The target is the lipid/polyisoprenoid-binding YceI-like domain-containing protein from the Chryseobacterium group.

Target sequence: MKLLYLLFGFITIVAQAQDNFVQINGNTNVNSFRCVNNKFKAETGVYTFSEKTLPNIILKVNDFDCGNKMMTKDFQKILNSEKYPEMTIKFINFTKTQKSYNAVVEVRMMNQSKRYNVEFNVENNKMIGRKNVKFSDFNITPPKKMGGMIVVKDDLNLIFSLSTKI

Starting minibinder: QKHPVFSMSFLDDLPPDLEEYPPEIQEQRAKLKRLEREYLAAAGDDERRREVHREFIREIRVLMRMLQRHQRELERAAQ

Backbone model:
């Protein structure tokens, strides 16, 4: 049945095309950490960026993978994932500039929300944005360990990569 | 992959599998815990605290290298 081949092939291609992530990079005074959440998808196959429809992304904090089991557990504790299991990323507005896009993005971590102006670029059918934020923006005090000799720095770098058809 | 295997929990909590680590790593961890005690005991002595902190930074980097080597050995043995 030719129609069955086309439907099967199309479904396979669509299932492989969506590769979204949110990455959080941070530092201590002795090392760096990089935590990636790639366990979320747009239900329609891509994220839509229009005046009527903008992404509202809900992430499970426990889906962040920091590349090491102990580092991942440390990250989850910093965000108190047992009490606050979700992080959200909501696009408030979205405007095209000369060769890029600007958005106001509302990030919620724990019980705090902050809005940031983020520049996005389209690369290989992905909307990619980067923003430097701080733990203190969310009233999160980075922990100190070993009597204060290990300090998690306040600065974070967020990276968004969202599949899209713009 | 290129991430350091070091985690703050390795020093702050007692790892349930600590005895499975090579003895050199166990000894290095104990050294860092002694430096923590020295640091806490030096409260109010800024010069002493800075000295202990500098030694701690040197010794934690040694631990991090030991942990990276151990991780590579485990990965190689699993091939």
């Amino acid at each position: 049945m030719k129609l069955l081949y086309l439907l099967f092939g199309f479904i396979t291609i669509v299932a492989q095309a969506q590769d979204n992530f949110v990455q959080i990079n941070g530092n201590t005074n002795v090392n760096s950490f990089r935590c990636v959440n790639n366990k979320f998808k747009a239900e329609t196959g891509v994220y839509t960026f229009s005046e009527k429809t903008l992404p509202n992304i809900i992430l499970k904090v426990n889906d962040f993978d920091c590349g090491n089991k102990m580092m991942t557990k440390d990250f989850q504790k910093i965000l108190n994932s047992e009490k606050y299991p979700e992080m959200t990323i909501k696009f408030i507005n979205f405007t095209k500039t000369q060769k890029s896009y600007n958005a106001v993005v509302e990030v919620r971590m724990m019980n705090q929300s902050k809005r940031y102006n983020v520049e996005f670029n389209v690369e290989n059918n992905k909307m990619i944005g980067r923003k430097n934020v701080k733990f203190s923006d969310f009233n999160i005090t980075p922990p100190k360990k070993m009597g204060g000799m290990i300090v998690v720095k306040d600065d974070l770098n967020l990276i968004f990569s969202l599949s899209t058809k713009i | 992959q290129k991430h350091p295997v070091f985690s703050m929990s390795f020093l702050d909590d007692l790892p349930p599998d600590l005895e499975e680590y090579p003895p050199e790593i166990q000894e290095q961890r104990a050294k860092l815990k002694r430096l923590e005690r020295e640091y806490l005991a030096a409260a109010g002595d800024d010069e002493r605290r800075r000295e202990v902190h500098r030694e701690f930074i040197r010794e934690i980097r040694v631990l991090m290298r030991m942990l990276q080597r151990h991780q590579r050995e485990l990965e190689r043995a699993a091939q």

Every structure and outcome here is a computed prediction, and no affinity has been measured.

## Design 1

We begin with four binder substitutions: Phe6→Tyr, Leu11→Val, Lys33→Ile and Leu40→Ser. Loop residues Phe6 and Leu11 rest against the target, the first on Asn31 and Ile150, the second on Met146. From helix 1, Lys33 and Leu40 graze target Met146 and Gly147.

This variant will presumably bind much more weakly than the start. It finds no reliable pose, so we cannot single out a cause.

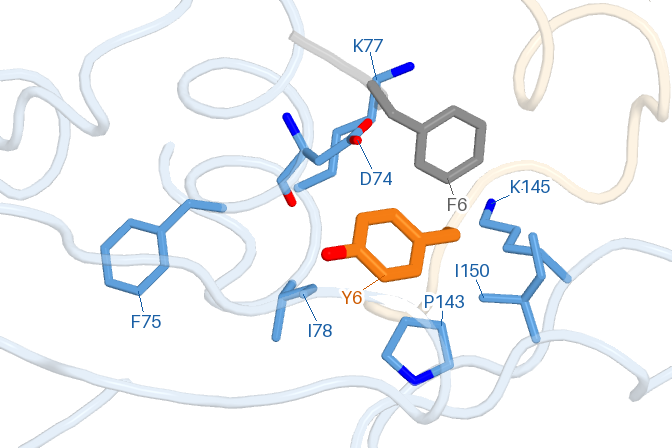
Phe6→Tyr overlaid on the earlier pose near target Lys145 and Ile150, with the old side chain gray, the new one orange and target residues blue. Here and below, any dashes link polar atoms that lie close in one sampled model; the text follows the consensus of the predictions, so the two can differ.

## Design 2

Next come Phe6→Leu, Leu32→Val, Glu36→Asp and Tyr39→Thr. The last three lie in helix 1, where Leu32 brushes target Met146, Glu36 leans on it, and Tyr39 covers target Gly147 and Met149.

The prediction marks this set as sharply affinity-lowering, again without a trustworthy pose. Shorter side chains may fail to reach that methionine-rich loop.

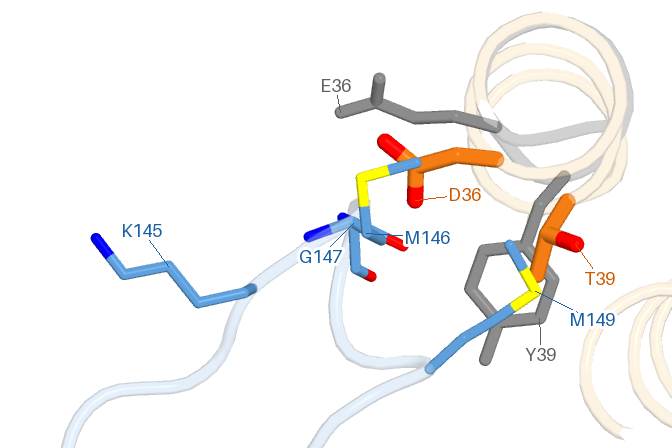
Glu36→Asp and Tyr39→Thr overlaid on the earlier pose beside target Met146, Gly147 and Met149.

## Design 3

Now take His3→Gln, Pro4→Ser, Ile60→Phe and Met64→Leu. His3 has no steady partner, and Pro4 skims target Asn31 and Ser32. In helix 2, Ile60 meets target Val30 and Ile150, while Met64 grazes Val30 and Asn31.

Of the two, the start is the better predicted binder. Yet Ser4 hydrogen-bonds to target Asn31, Leu64 lies against it, and Phe60 keeps both partners. The contacts do not explain the loss.

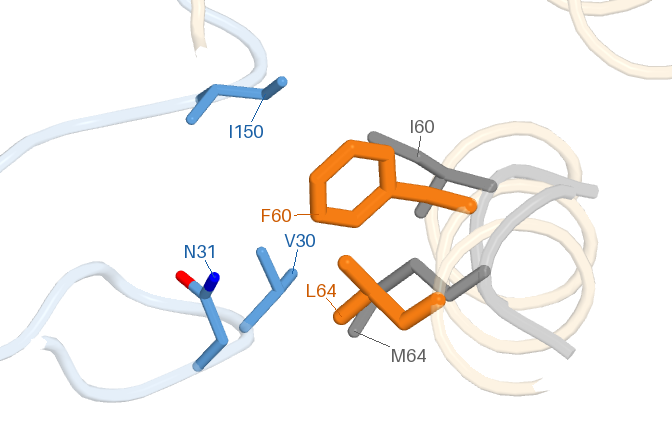
Ile60→Phe and Met64→Leu with target Val30, Asn31 and Ile150.

## Design 4

Here we have Val5→Pro, Met8→Leu, Phe10→Leu and Arg29→His. Val5 brushes target Asn68, Phe10 sits on target Met70, and Arg29 has no lasting contact. Met8 hydrogen-bonds through its backbone to target Asp74 and also touches Lys145, Ile150 and Val152.

Were the binder to take these on, we would expect a large loss of binding. No dependable pose emerges. Proline may distort the loop at position 5, or Met70 may miss the aromatic ring.

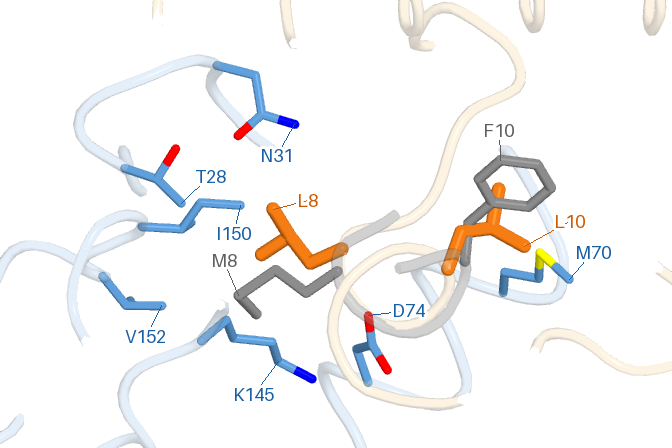
Met8→Leu and Phe10→Leu near target Met70, Asp74, Lys145 and Ile150.

## Design 5

Consider Ser7→Trp with Asp12→Tyr. Ser7 nestles against target Met70 and Met71, hydrogen-bonding to the Met70 backbone and to Asp74. Asp12 forms a salt bridge with target Lys145.

Predicted affinity stands far below that of the start, and the pose is unresolved. Tryptophan may be too bulky here, and tyrosine cannot supply the negative charge.

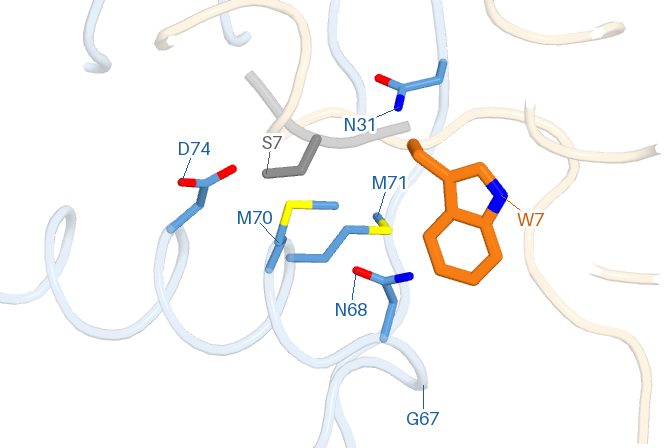
Ser7→Trp overlaid on the earlier pose near target Met70, Met71 and Asp74.

## Design 6

This design combines Val5→Trp, Ser7→Pro, Met8→Leu and His53→Lys. The first three span the loop facing target Asn68, Met70 and Asp74. In helix 2, His53 touches target Met149 and hydrogen-bonds to its backbone.

The set is predicted to make a better binder, and it becomes our working design. Trp5 spreads over target Asn68 and Met71, and binder Gln71 gains hydrogen bonds to target Gly67 and Asn68. Pro7 and Lys53 keep their methionine contacts without the old hydrogen bonds, while Leu8 retains its backbone bond. Added burial and a stiffer loop plausibly outweigh the lost bonds.

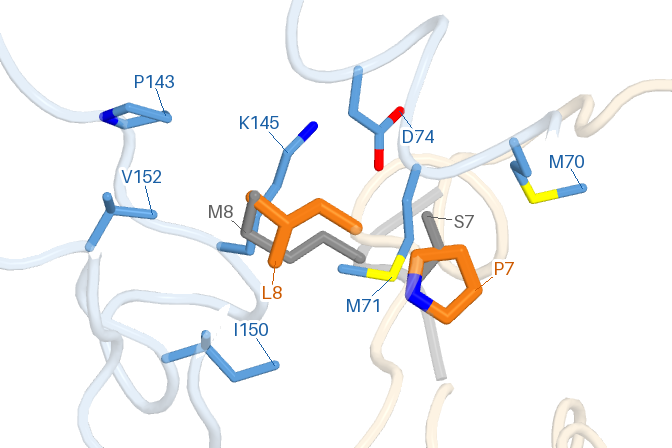
Met8→Leu and Ser7→Pro with target Met70, Met71, Asp74 and Lys145.

## Design 7

We try Gln1→Trp, His3→Gln, Trp5→Thr and Ser9→Tyr. Gln1 is free of the target, His3 skims its Ser32, and Trp5 covers its Asn68 and Met71. Ser9 bonds to target Asp74 through both backbone and side chain.

This variant will presumably bind far more weakly than the working design. Thr5 scarcely reaches its partners, and binder Gln71 loses its bonds. Tyr9 reaches target Val152 but gives up the side-chain bond to Asp74. Both sites probably contribute.

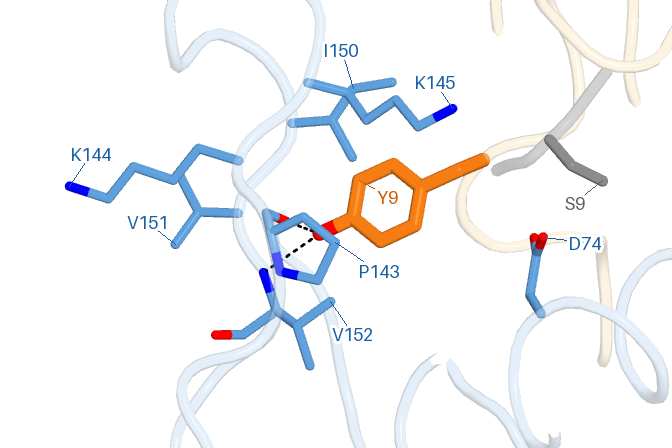
Ser9→Tyr with target Asp74, Lys145 and Val152.

## Design 8

The next pair is Leu11→Phe and Ile57→Ala. Leu11 rests on target Met146, while Ile57, in helix 2, lightly touches target Asn29, Val30 and Met149.

The pair is predicted to be affinity-lowering. Phe11 adds target Ile150, but binder Ile60 loses it, and Ala57 has no steady contact. The ring may displace helix 2, or alanine may leave a gap.

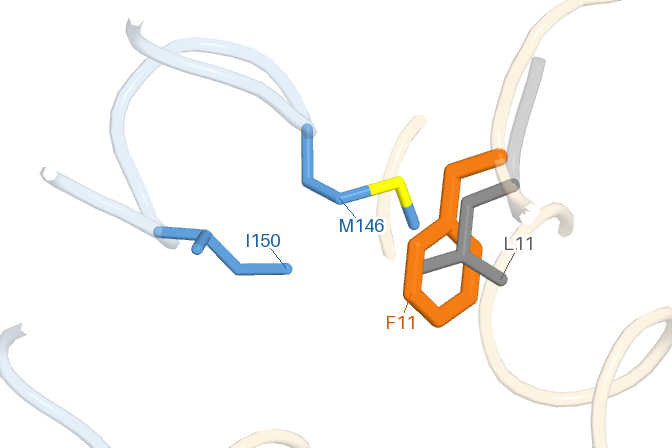
Leu11→Phe with target Met146 and Ile150.

## Design 9

In helix 2 we make Ile57→Met and Ile60→Val. Ile57 only grazes the target, whereas Ile60 presses on its Val30 and Ile150.

Between this variant and the working design, the better predicted binder is the variant, so we carry both substitutions forward. Met57 settles on target Val30, and Val60 keeps Val30 while releasing Ile150. A flexible methionine beside a smaller neighbor may fit this nonpolar patch more comfortably.

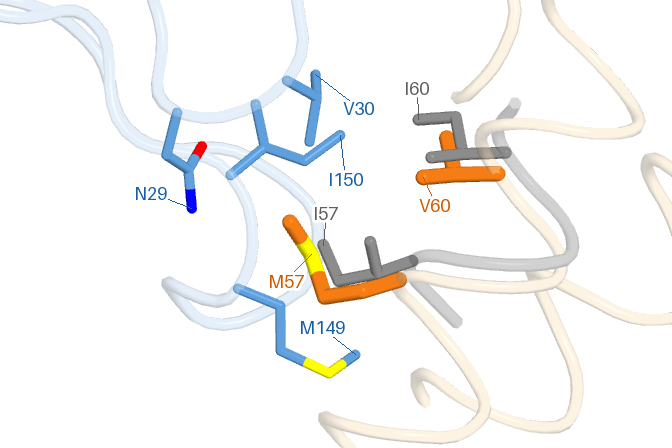
Ile57→Met and Ile60→Val with target Val30, Met149 and Ile150.

## Design 10

Now come Phe6→Met, Lys33→Tyr, Leu40→Phe and Arg61→Asn. Phe6 lies against target Asn31, and the others graze target Met146, Gly147 and Asn29, respectively.

Adopting these would bring a large predicted loss of binding. Both new rings engage their partners and Met6 shifts to target Val30, but Asn61 loses touch and binder Pro7 leaves target Met71. Bulk on helix 1 may shift the whole binder.

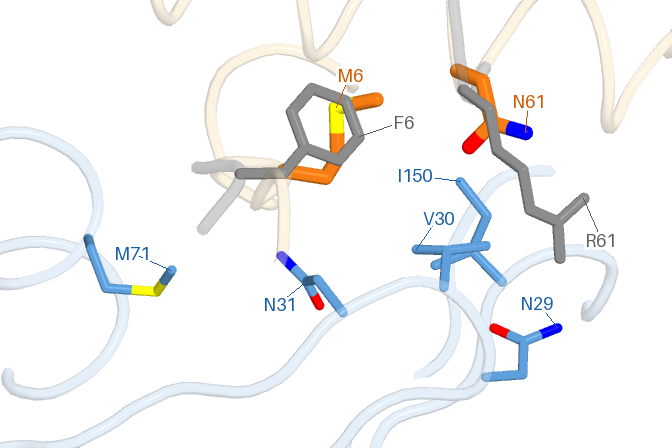
Phe6→Met and Arg61→Asn near target Asn29, Val30 and Asn31.

## Design 11

We turn to Pro4→Gly, Leu8→Ser, Tyr21→His and Leu32→Met. Leu8 bonds to target Asp74 and touches Lys145 and Ile150. Pro4, Tyr21 and Leu32 brush target Asn31, Met70 and Met146, respectively.

Computed affinity falls far below that of the working design. Ser8 keeps only Ile150, binder Ser9 loses its backbone bond to Asp74, and Trp5 lifts off. A more flexible, less hydrophobic loop probably seats poorly.

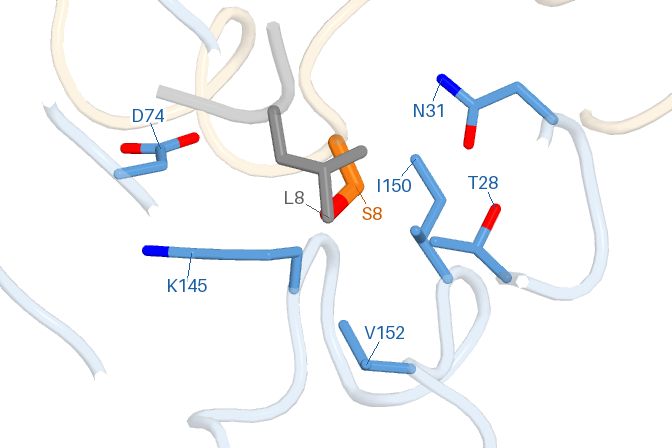
Leu8→Ser with target Asp74, Lys145 and Ile150.

## Design 12

Take Phe10→Ser and Glu36→Lys. The original residues lie on target Met70 and Met146, respectively.

The pair is predicted to leave a much poorer binder, with no credible pose. Serine removes a nonpolar surface, and lysine may be repelled by nearby target Lys145.

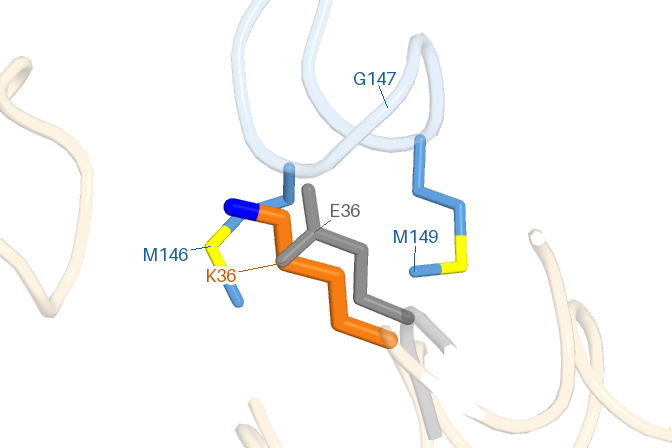
Glu36→Lys near target Met146, Gly147 and Met149.

## Design 13

Here the substitutions are Pro4→Ser, Leu8→Phe, Glu36→Met and Tyr39→Lys. Pro4 skims target Asn31 and Ser32, and Leu8 holds target Asp74, Lys145 and Ile150. Glu36 and Tyr39 meet target Met146 and Met149.

We expect much weaker binding than with the working design. Phe8 reaches further, to target Thr28, Pro143 and Val152, but binder Pro7 loses target Met71. The ring may wedge the loop outward. Met36 and Lys39 keep their partners, though their altered charges could matter.

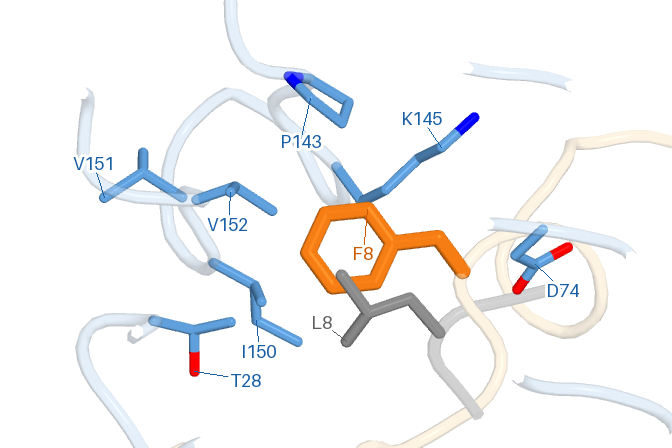
Leu8→Phe with target Thr28, Asp74, Pro143 and Val152.

## Design 14

Next are His3→Tyr, Pro4→Gln, Trp5→Leu and Val60→Lys. His3 and Pro4 skim the target around Ser32, Trp5 covers its Asn68 and Met71, and Val60 touches its Val30.

The model classes this set as strongly affinity-lowering and settles on no pose. Likely costs are the lost tryptophan surface and a charge placed against a nonpolar valine.

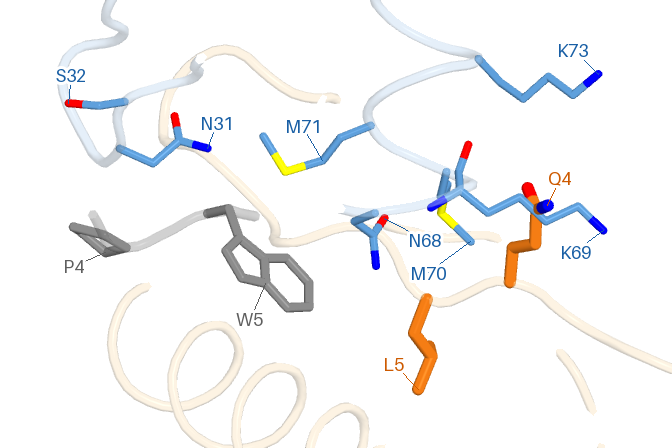
Trp5→Leu and Pro4→Gln overlaid on the earlier pose near target Asn31, Asn68 and Met71.

## Design 15

We test Trp5→Pro, Pro7→Ser, Lys53→His and Leu63→Phe. Trp5 and Pro7 share target Met71, Lys53 touches target Met149, and Leu63 has no steady partner.

Of the two, the working design is by far the better predicted binder, and the variant has no reliable pose. Ser7 and His53 both dock in the starting design, so suspicion falls more on Pro5 or Phe63.

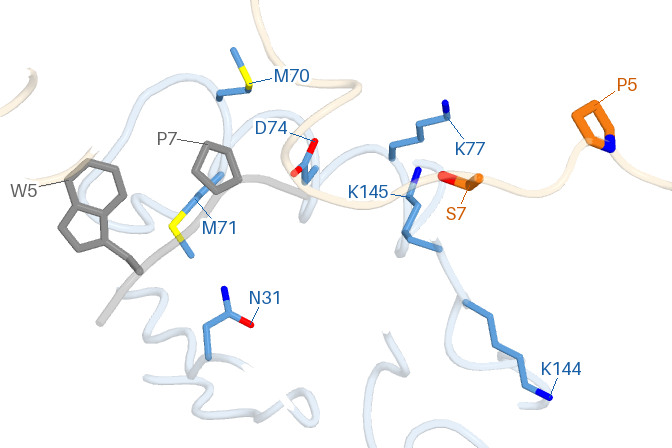
Pro7→Ser and Trp5→Pro overlaid on the earlier pose near target Met70, Met71 and Asp74.

## Design 16

Now consider Pro4→Leu, Phe6→Leu, Pro23→Glu and Arg61→Tyr. Pro4 grazes target Asn31 and Phe6 rests on it. Pro23, in helix 1, has no steady contact, and Arg61 brushes target Asn29.

Taking these on would improve predicted binding, so this becomes the working design. Leu4 makes a backbone hydrogen bond to target Asn31, possible because leucine has the amide hydrogen that proline lacks. Tyr61 lies on target Val30 and bonds to its backbone. These additions probably help, since Leu6 touches only lightly and Glu23 makes no steady contact.

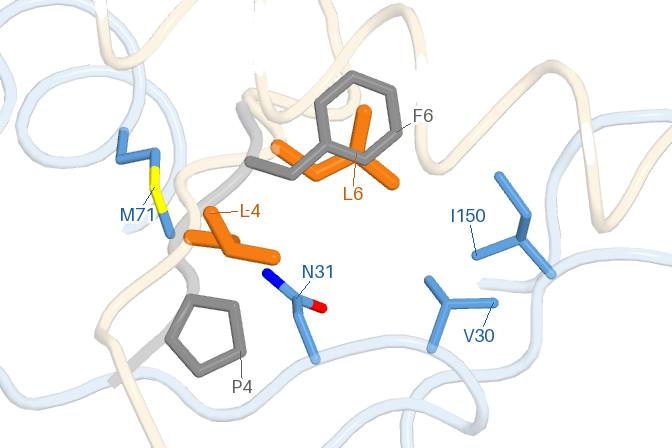
Phe6→Leu and Pro4→Leu with target Val30, Asn31 and Met71.

## Design 17

We make His3→Gln and Leu4→Gln. His3 now hydrogen-bonds to target Arg34, and Leu4 bonds to target Asn31.

Predicted affinity stands about level with the working design, which we keep. Gln3 bonds instead to the backbone of target Cys66, and Gln4 preserves the Asn31 bond. That suggests the backbone matters more than the side chain at position 4.

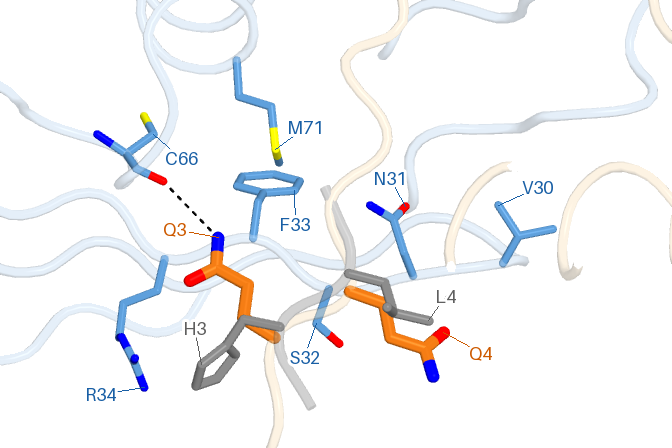
His3→Gln and Leu4→Gln with target Asn31, Arg34 and Cys66.

## Design 18

Here we pair Leu11→Ile with Glu36→Ile. Both original residues lean on target Met146.

The pair is predicted to leave a much poorer binder. Both isoleucines keep Met146, and Ile36 adds target Met149. However, binder Pro7 loses target Met70 and Met71, and His3 loses its bond to Arg34. Branching close to the backbone may tilt the binder, gaining contact on one side at the other's expense.

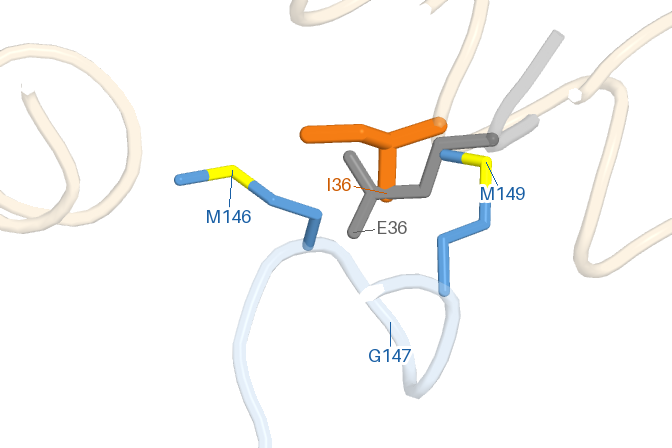
Glu36→Ile with target Met146, Gly147 and Met149.

## What the target wants

The best overall is design 16, which accumulates the substitutions of designs 6, 9 and 16. Its modelled interface is confident, and it is predicted to bind far better than the start.

Final sequence: QKHLWLPLSFLDDLPPDLEEYPEEIQEQRAKLKRLEREYLAAAGDDERRREVKREFMREVYVLMRMLQRHQRELERAAQ

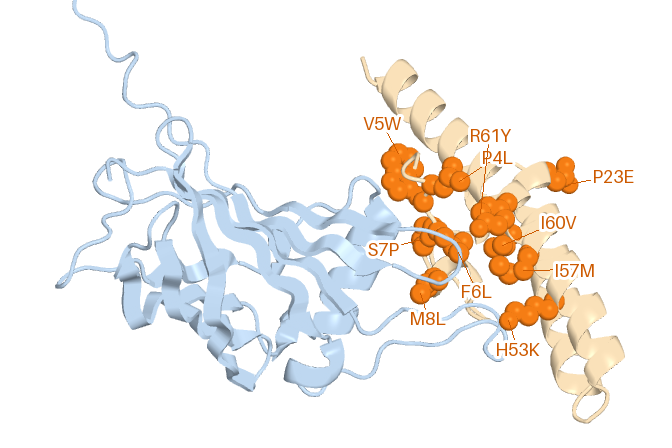
The final complex, with the target pale blue, the binder pale orange and side chains that differ from the start as orange spheres.

Substitutions always come in groups here, so individual preferences are inferences. In the binder's N-terminal loop, the predictions favor a backbone amide at position 4 for target Asn31, and a large aromatic at 5, compact proline at 7 and phenylalanine at 10 around target Met70 and Met71. They favor a medium nonpolar residue at 8 and serine at 9, bonded to target Asp74, and an acid at 12 for target Lys145.

Against target Met146 and Met149, they favor keeping binder Leu11, Glu36 and Tyr39, supported by Phe56, which is never varied. Around target Val30, they favor methionine at 57, a small nonpolar residue at 60 and tyrosine at 61.

The predictions disfavor sets that shrink Trp5, crowd positions 7 to 9, replace Phe10 or Glu36, or put a charge at 60. Above all, they caution against gaining local contacts at the cost of the loop's hold on target Met70, Met71 and Asp74.